# Fitting a nanobody to a glutaredoxin domain

An arginine, long and positively charged, sits on a loop beside a short, partly hydrophobic helix. Together with neighboring loops, they form the site that a nanobody (VHH) addresses on this target, a glutaredoxin domain-containing protein.

Target sequence: MKAVVWSKPACPYCDKAKNLLKNKGIEYEEKNIAEGHKIQDLLELVPNARTMPQIWLDGEHLGGYHELEKKLNS

Starting nanobody: QVQLQESGGGLVQPGGSLRLSCAASGRTDDTYIEGWFRQAPGKGREFVASIIEIFGIIDYTDSVKGRFTISRDNAKNTMYLQMNNLKPEDTATYYCARGKIGYYRLRLEEADHWGQGTQVTVSS

Backbone model:
């Protein structure tokens, strides 16, 4: 399994999401918007995104931390 | 098209405070980045602060961190810059600006709409 996590600085739910992925042994790529990743690219993928993080698991967009937690604890 | 109007500039002593307002009118998009730039005489416009309200993203230039606070009142369609502990080097014309959301902070080259500016003078 591989995840993609769009994140921002000073983001507690971003930290929770990354920690959950690490604890489950799931590799992930982080796209931090303070590190040159354009928010516009995120909005082209998820036009209604209004929060960080935004998470994909094996190419499926899950949403934020709570959606990831629900998916991994089902 | 959106029109932007700054207000709240003035003359203040070092250590003083001012609150700038940027009232927006006309047609507005639901998603945008907005911010403040300033221009001292003989210099280019430089970034001060920006906000992407829908993501709760705020950024400041290093020289104003801890002294300036950007905020927004959505009911009034107005952005604010609270400027505390003002220094002589903060003297400039302050401009508000808007652009399409692209990067983490509003970049000068990506600002589409500008106000006419308000003068802030920090001196004796």
């Amino acid at each position: 399994m591989k995840a993609v996590v769009w994140s921002k600085p000073a983001c507690p739910y971003c930290d929770k999401a990354k920690n959950l992925l690490k604890n489950k042994g799931i590799e992930y790529e982080e796209k931090n918007i303070a590190e040159g990743h354009k928010i516009q690219d995120l909005l082209e993928l998820v036009p209604n995104a209004r929060t960080m993080p935004q998470i994909w698991l094996d190419g499926e967009h899950l949403g934020g931390y709570h959606e990831l937690e629900k998916k991994l604890n089902s | 098209q959106v029109q932007l109007q700054e207000s709240g500039g003035g003359l203040v002593q070092p250590g003083g405070s001012l609150r700038l307002s940027c009232a927006a009118s006309g047609r507005t998009d639901d998603t945008y980045i907005e911010g403040w730039f300033r221009q001292a005489p003989g210099k280019g416009r430089e970034f001060v602060a920006s906000i992407i309200e829908i993501f709760g993203i705020i950024d400041y230039t290093d020289s104003v961190k801890g002294r300036f606070t950007i905020s927004r009142d959505n009911a009034k369609n107005t952005m604010y810059l609270q400027m505390n502990n003002l220094k002589p080097e903060d003297t400039a014309t302050y401009y508000c600006a808007r652009g399409k959301i692209g990067y983490y902070r509003l970049r000068l080259e990506e600002a589409d709409h500008w106000g006419q500016g308000t003068q802030v003078t920090v001196s004796s």

Every structure and binding effect here is computed rather than measured. Numbering runs sequentially along each chain, without an antibody scheme. Each candidate carries mutations in the binder and is compared with the incumbent, the best design so far.

## 1. Position 102

The binder's Gly102, in CDR3, makes backbone hydrogen bonds with target Ile39 and Gln40. Is glycine 102 to isoleucine likely to make the binder stickier?

Yes, likely far stickier, and this becomes the incumbent. Ile102 keeps both bonds and rests against target Lys38 and Gln40. It probably helps by burying more surface and stiffening a flexible backbone.

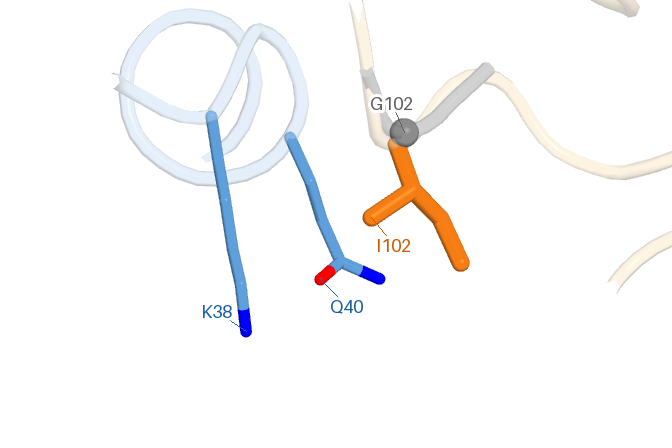
Glycine 102 to isoleucine beside target Lys38 and Gln40, with the old side chain gray, the new one orange and target residues blue. Throughout, dashed lines are the polar contacts of just the one model drawn; a bond that most other predictions lack is treated as absent in the text.

## 2. Positions 57 and 102

In CDR2, Ile57 grazes target Lys8, Ile33 and Ile39, while Ile102 lies against target Lys38 and Gln40. Should I expect isoleucine 57 to valine with isoleucine 102 to glycine to boost binding?

No, expect a steep decline. Val57 only brushes target Ile33, and Gly102 retains just the bond to target Ile39. Undoing the previous gain is the likely cause.

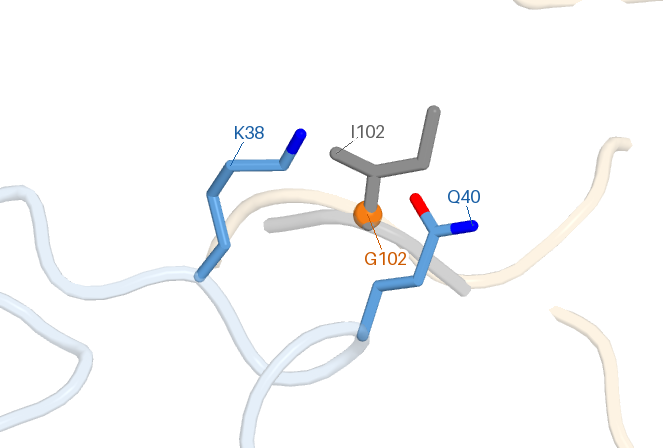
Isoleucine 102 to glycine beside target Lys38 and Gln40.

## 3. Positions 31 and 52

Thr31 in CDR1 skims target Arg50, and Ile52 in CDR2 skims target Ile39. How does threonine 31 to aspartate with isoleucine 52 to leucine fare?

It is predicted to fare better, and both mutations carry forward. Asp31 forms a salt bridge with target Arg50, while Leu52 remains peripheral and binder Phe55 loses a backbone hydrogen bond to target Lys8. Charge pairing is a plausible reason, though neither mutation is isolated here.

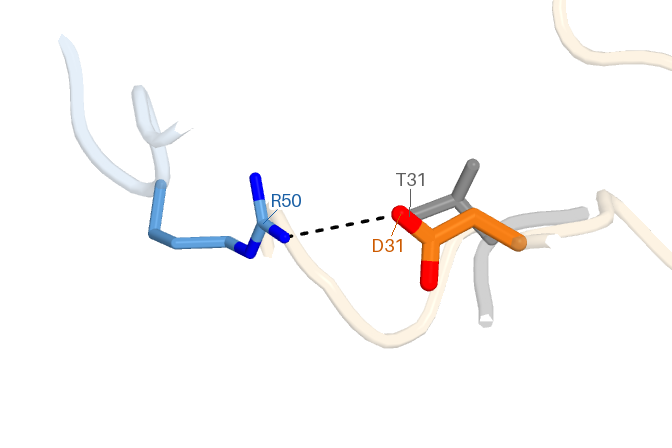
Threonine 31 to aspartate beside target Arg50.

## 4. Positions 55 and 102

Phe55 in CDR2 nestles among target Ile39, Leu42, Leu43, Ala49, Arg50 and Thr51, and Ile102 leans on target Lys38. Should phenylalanine 55 to glutamine with isoleucine 102 to threonine be considered a gain-of-binding variant?

No, it loses much of its predicted binding, and the model cannot place it reliably. Making two hydrophobic side chains polar probably removes too much nonpolar contact.

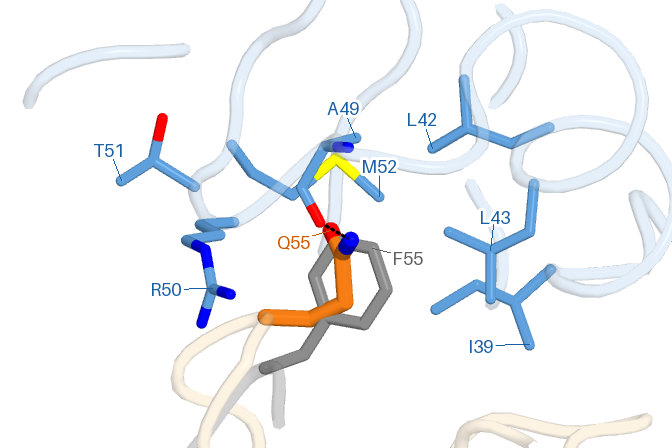
Phenylalanine 55 to glutamine near target Ile39, Leu43 and Arg50.

## 5. Positions 52 and 55

Leu52 lightly touches target Ile39, and Phe55 spans the helix and the arginine's loop. Would leucine 52 to isoleucine with phenylalanine 55 to leucine be a gain or a loss?

A large predicted loss. Ile52 is still marginal, and Leu55 reaches only target Ile39 and Arg50. This hollow seems to need the breadth of a ring, although position 52 may contribute.

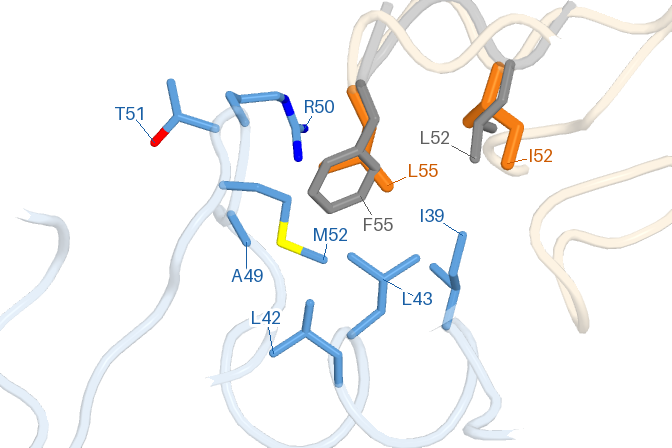
Phenylalanine 55 to leucine and leucine 52 to isoleucine near target Ile39, Leu43 and Arg50.

## 6. Positions 101 and 104

In CDR3, Ile101 covers target Ile39 and Leu43, and Tyr104 covers target Ile33 and Ala34. Is isoleucine 101 to arginine with tyrosine 104 to phenylalanine likely to make the binder stickier?

No, likely less sticky. Phe104 keeps the tyrosine's partners, but Arg101 brings a positive charge close to target Arg50. Despite some new CDR2 contacts, the salt bridge and Ile102's bond to target Gln40 disappear. Repulsion is a likely culprit.

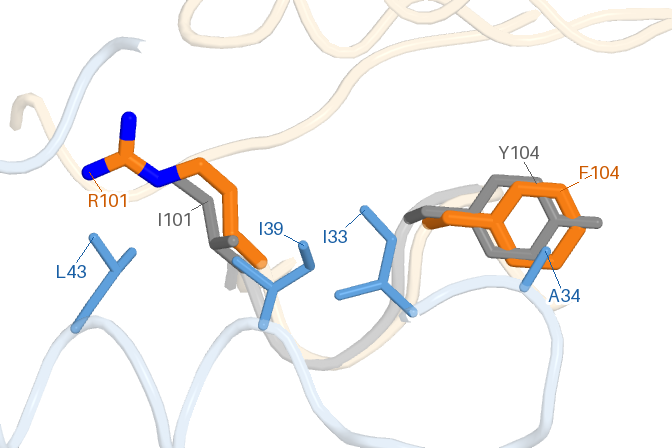
Tyrosine 104 to phenylalanine and isoleucine 101 to arginine near target Ile33, Ala34, Ile39 and Leu43.

## 7. Positions 54 and 57

Ile54 in CDR2 sits against target Arg50, and Ile57 against target Lys8. Should I expect isoleucine 54 to tryptophan with isoleucine 57 to serine to boost binding?

No, expect little change, so the incumbent stays. Trp54 adds contact with target Leu43, while Ser57 hardly reaches the target. Phe55 regains its hydrogen bond and adds another, but the salt bridge goes, and Phe55 and Ile101 both leave target Leu43. Gains and losses seem to cancel.

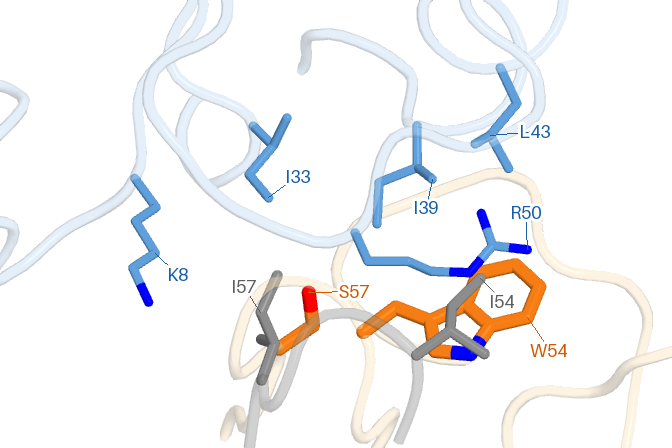
Isoleucine 54 to tryptophan and isoleucine 57 to serine near target Lys8, Ile33, Leu43 and Arg50.

## 8. Positions 57 and 104

Ile57 contacts target Lys8, and Tyr104 contacts target Ile33 and Ala34. How does isoleucine 57 to phenylalanine with tyrosine 104 to serine fare?

It fares better in the prediction and becomes the incumbent. Phe57 spreads over target Pro9, Ile33 and Ala34, while Ser104 touches target Ile33 and hydrogen-bonds to its backbone. Elsewhere, Ile54 gains target Leu43, Tyr103 gains target Gly36, and Phe55 recovers its bond to target Lys8. The mutations may cooperate, with the small serine vacating a patch for the incoming ring.

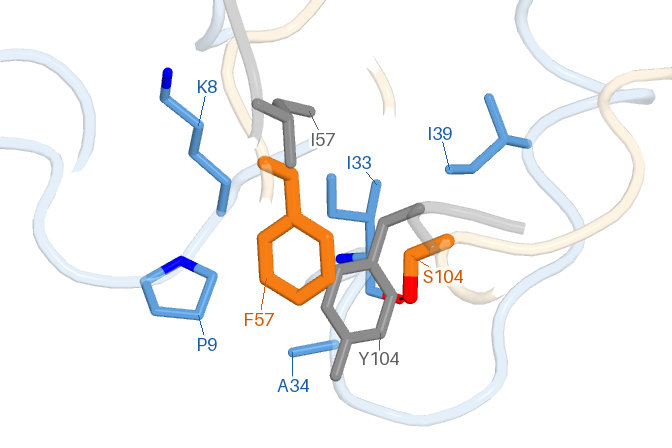
Tyrosine 104 to serine and isoleucine 57 to phenylalanine near target Pro9, Ile33 and Ala34.

## 9. Positions 52 and 101

Leu52 brushes target Ile33 and Ile39, and Ile101 presses on target Ile39 and Leu43. Should leucine 52 to isoleucine with isoleucine 101 to leucine be considered a gain-of-binding variant?

No, predicted binding falls sharply. Leu101 keeps the same partners and Ile52 stays peripheral, so their contacts explain little. Ile54 loses target Leu43 and Tyr103 loses target Gly36 and His37, suggesting that altered branching shifts the loops.

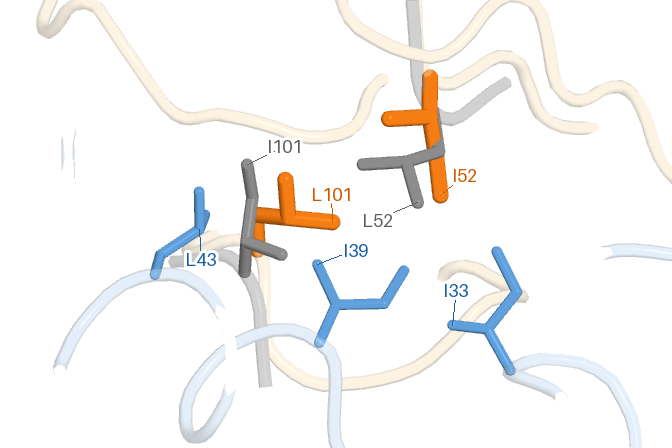
Isoleucine 101 to leucine and leucine 52 to isoleucine near target Ile33, Ile39 and Leu43.

## 10. Positions 54 and 104

Ile54 meets target Leu43 and Arg50, and Ser104 bonds to the backbone of target Ile33. Would isoleucine 54 to leucine with serine 104 to lysine be a gain or a loss?

A heavy predicted loss, with no dependable bound structure. A long, charged lysine may crowd Phe57, but the leucine could also be responsible.

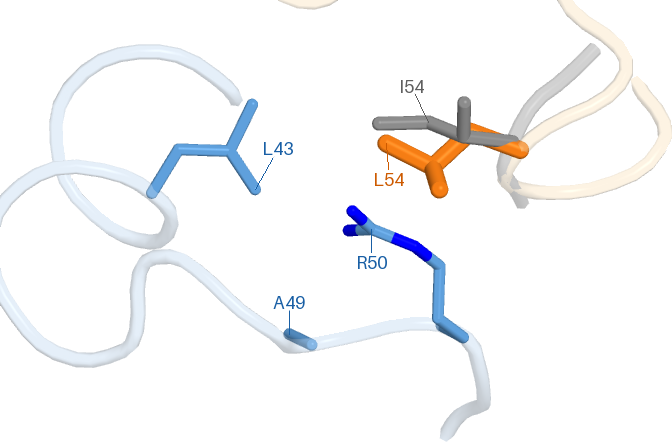
Isoleucine 54 to leucine near target Leu43, Ala49 and Arg50.

## 11. Positions 57 and 104

Phe57 covers target Pro9, Ile33 and Ala34, next to Ser104's hydrogen bond. Is phenylalanine 57 to isoleucine with serine 104 to proline likely to make the binder stickier?

No, likely far less sticky. Both new residues touch only target Ile33, proline cannot donate the hydrogen bond, and Ile54 and Tyr103 shed contacts. With no ring at either position, the patch is probably underfilled.

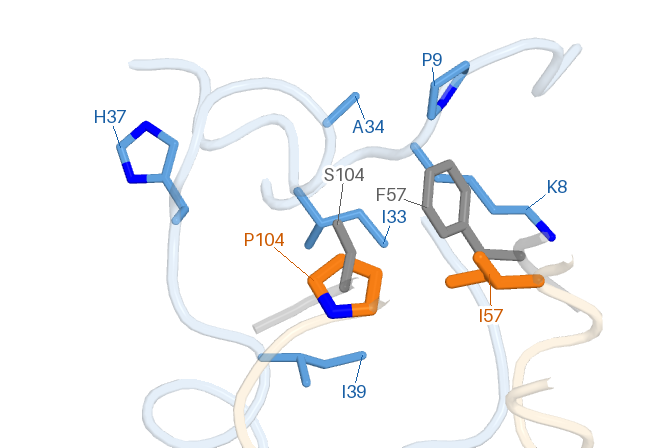
Phenylalanine 57 to isoleucine and serine 104 to proline near target Pro9, Ile33 and Ala34.

## 12. Positions 52 and 57

Leu52 sits at the fringe of target Ile33 and Ile39, and Phe57 lies on target Pro9, Ile33 and Ala34. Should I expect leucine 52 to phenylalanine with phenylalanine 57 to tyrosine to boost binding?

No, expect a large decline. Tyr57 keeps the same partners. Phe52 now presses on target Ile39, but Ile101 loses that residue and Ile54 loses target Leu43. The extra bulk may displace useful neighbors.

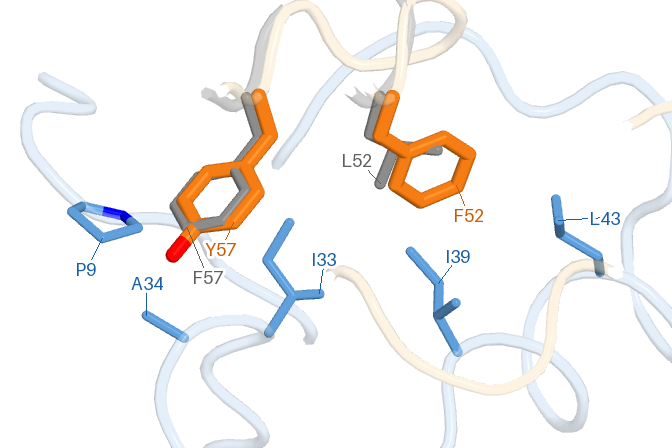
Phenylalanine 57 to tyrosine and leucine 52 to phenylalanine near target Pro9, Ile33, Ala34 and Ile39.

## 13. Positions 52 and 101

Leu52 grazes target Ile33 and Ile39, and Ile101 rests on target Ile39 and Leu43. How does leucine 52 to glycine with isoleucine 101 to aspartate fare?

It is predicted to fare far worse, and its placement is uncertain. A carboxylate probably suits this hydrophobic helix face poorly, and glycine may loosen CDR2.

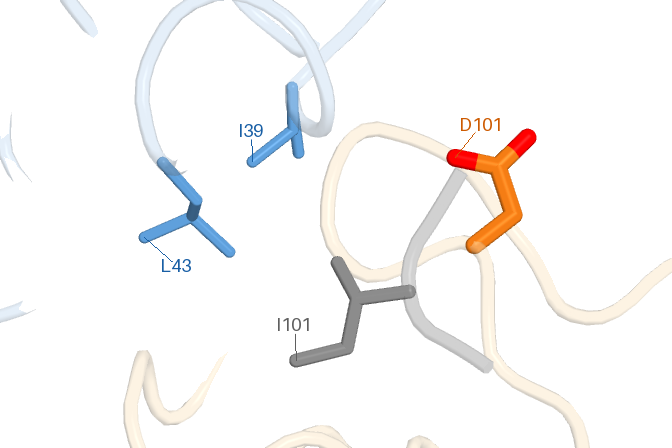
Isoleucine 101 to aspartate, overlaid on the incumbent's pose, near target Ile39 and Leu43.

## 14. Positions 54 and 101

Ile54 and Ile101 share target Leu43, and also touch target Arg50 and Ile39, respectively. Should isoleucine 54 to glutamate with isoleucine 101 to aspartate be considered a gain-of-binding variant?

No, it loses heavily in the prediction, and no convincing complex emerges. Even with target Arg50 nearby, burying acids against nonpolar side chains is probably too costly.

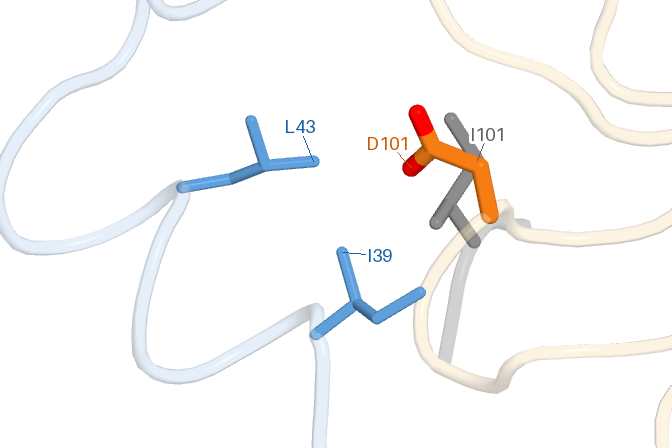
Isoleucine 101 to aspartate, laid onto the incumbent's pose, beside target Ile39 and Leu43.

## 15. Position 58

Ile58 in CDR2 has no lasting contact with the target. Would isoleucine 58 to threonine be a gain or a loss?

Neither one: predicted binding is about equal, and the incumbent stays. Thr58 also lies outside the interface, which presumably explains the tolerance.

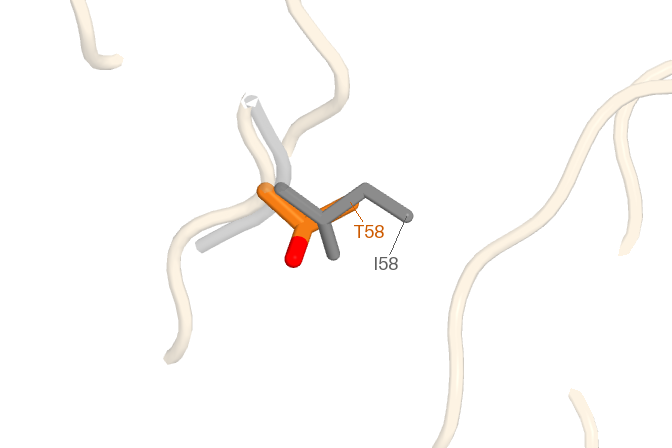
Isoleucine 58 to threonine, with no target residue close enough to draw.

## 16. Position 31

Asp31 forms the salt bridge with target Arg50. Is aspartate 31 to valine likely to make the binder stickier?

No, likely far less sticky. Val31 touches target Leu43 but cannot pair with the arginine. This lone mutation supports the inference that the acid matters here.

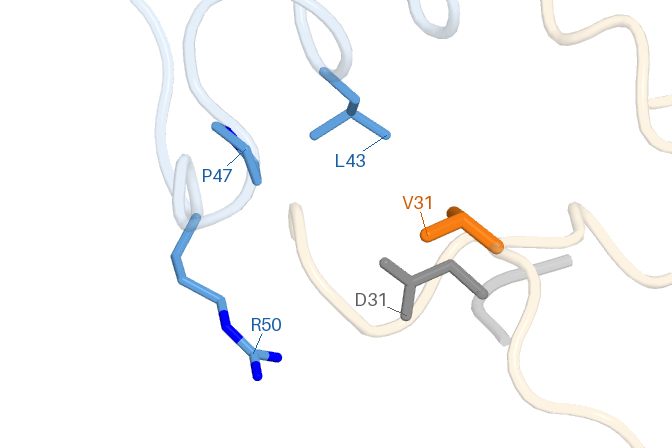
Aspartate 31 to valine near target Leu43, Pro47 and Arg50.

## What the target wants

The best design is candidate 8, predicted to bind far better than the start, with a confidently modelled interface. It carries Asp31, Leu52, Phe57, Ile102 and Ser104.

Final nanobody: QVQLQESGGGLVQPGGSLRLSCAASGRTDDDYIEGWFRQAPGKGREFVASILEIFGFIDYTDSVKGRFTISRDNAKNTMYLQMNNLKPEDTATYYCARGKIIYSRLRLEEADHWGQGTQVTVSS

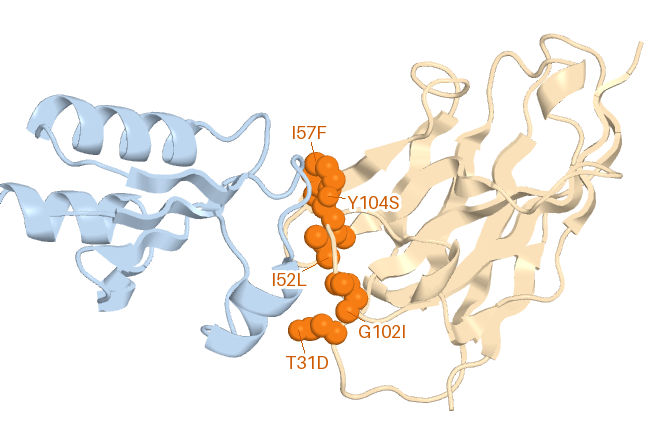
The final complex, with the target pale blue, the binder pale orange and side chains that differ from the start as orange spheres.

The predictions favor a hydrophobic center: binder Ile54, Phe55 and Ile101 gather around target Leu43, with the ring extending along the arginine's loop. At the edge, they favor aspartate at binder position 31, paired with target Arg50.

Along the target's 36–40 stretch, binder Ile102 combines side-chain contact with backbone hydrogen bonds, flanked by Tyr103. The patch of target Pro9, Ile33 and Ala34 suits binder Phe57 accompanied by a small hydrogen-bond donor, Ser104.

The predictions argue against charge at binder position 101, a smaller or polar residue at 55, glycine at 102 and valine at 31. Leucine is the safest choice at 52, while 58 tolerates threonine. Most of these preferences come from paired mutations, and the evidence is most direct for Ile102 and Asp31.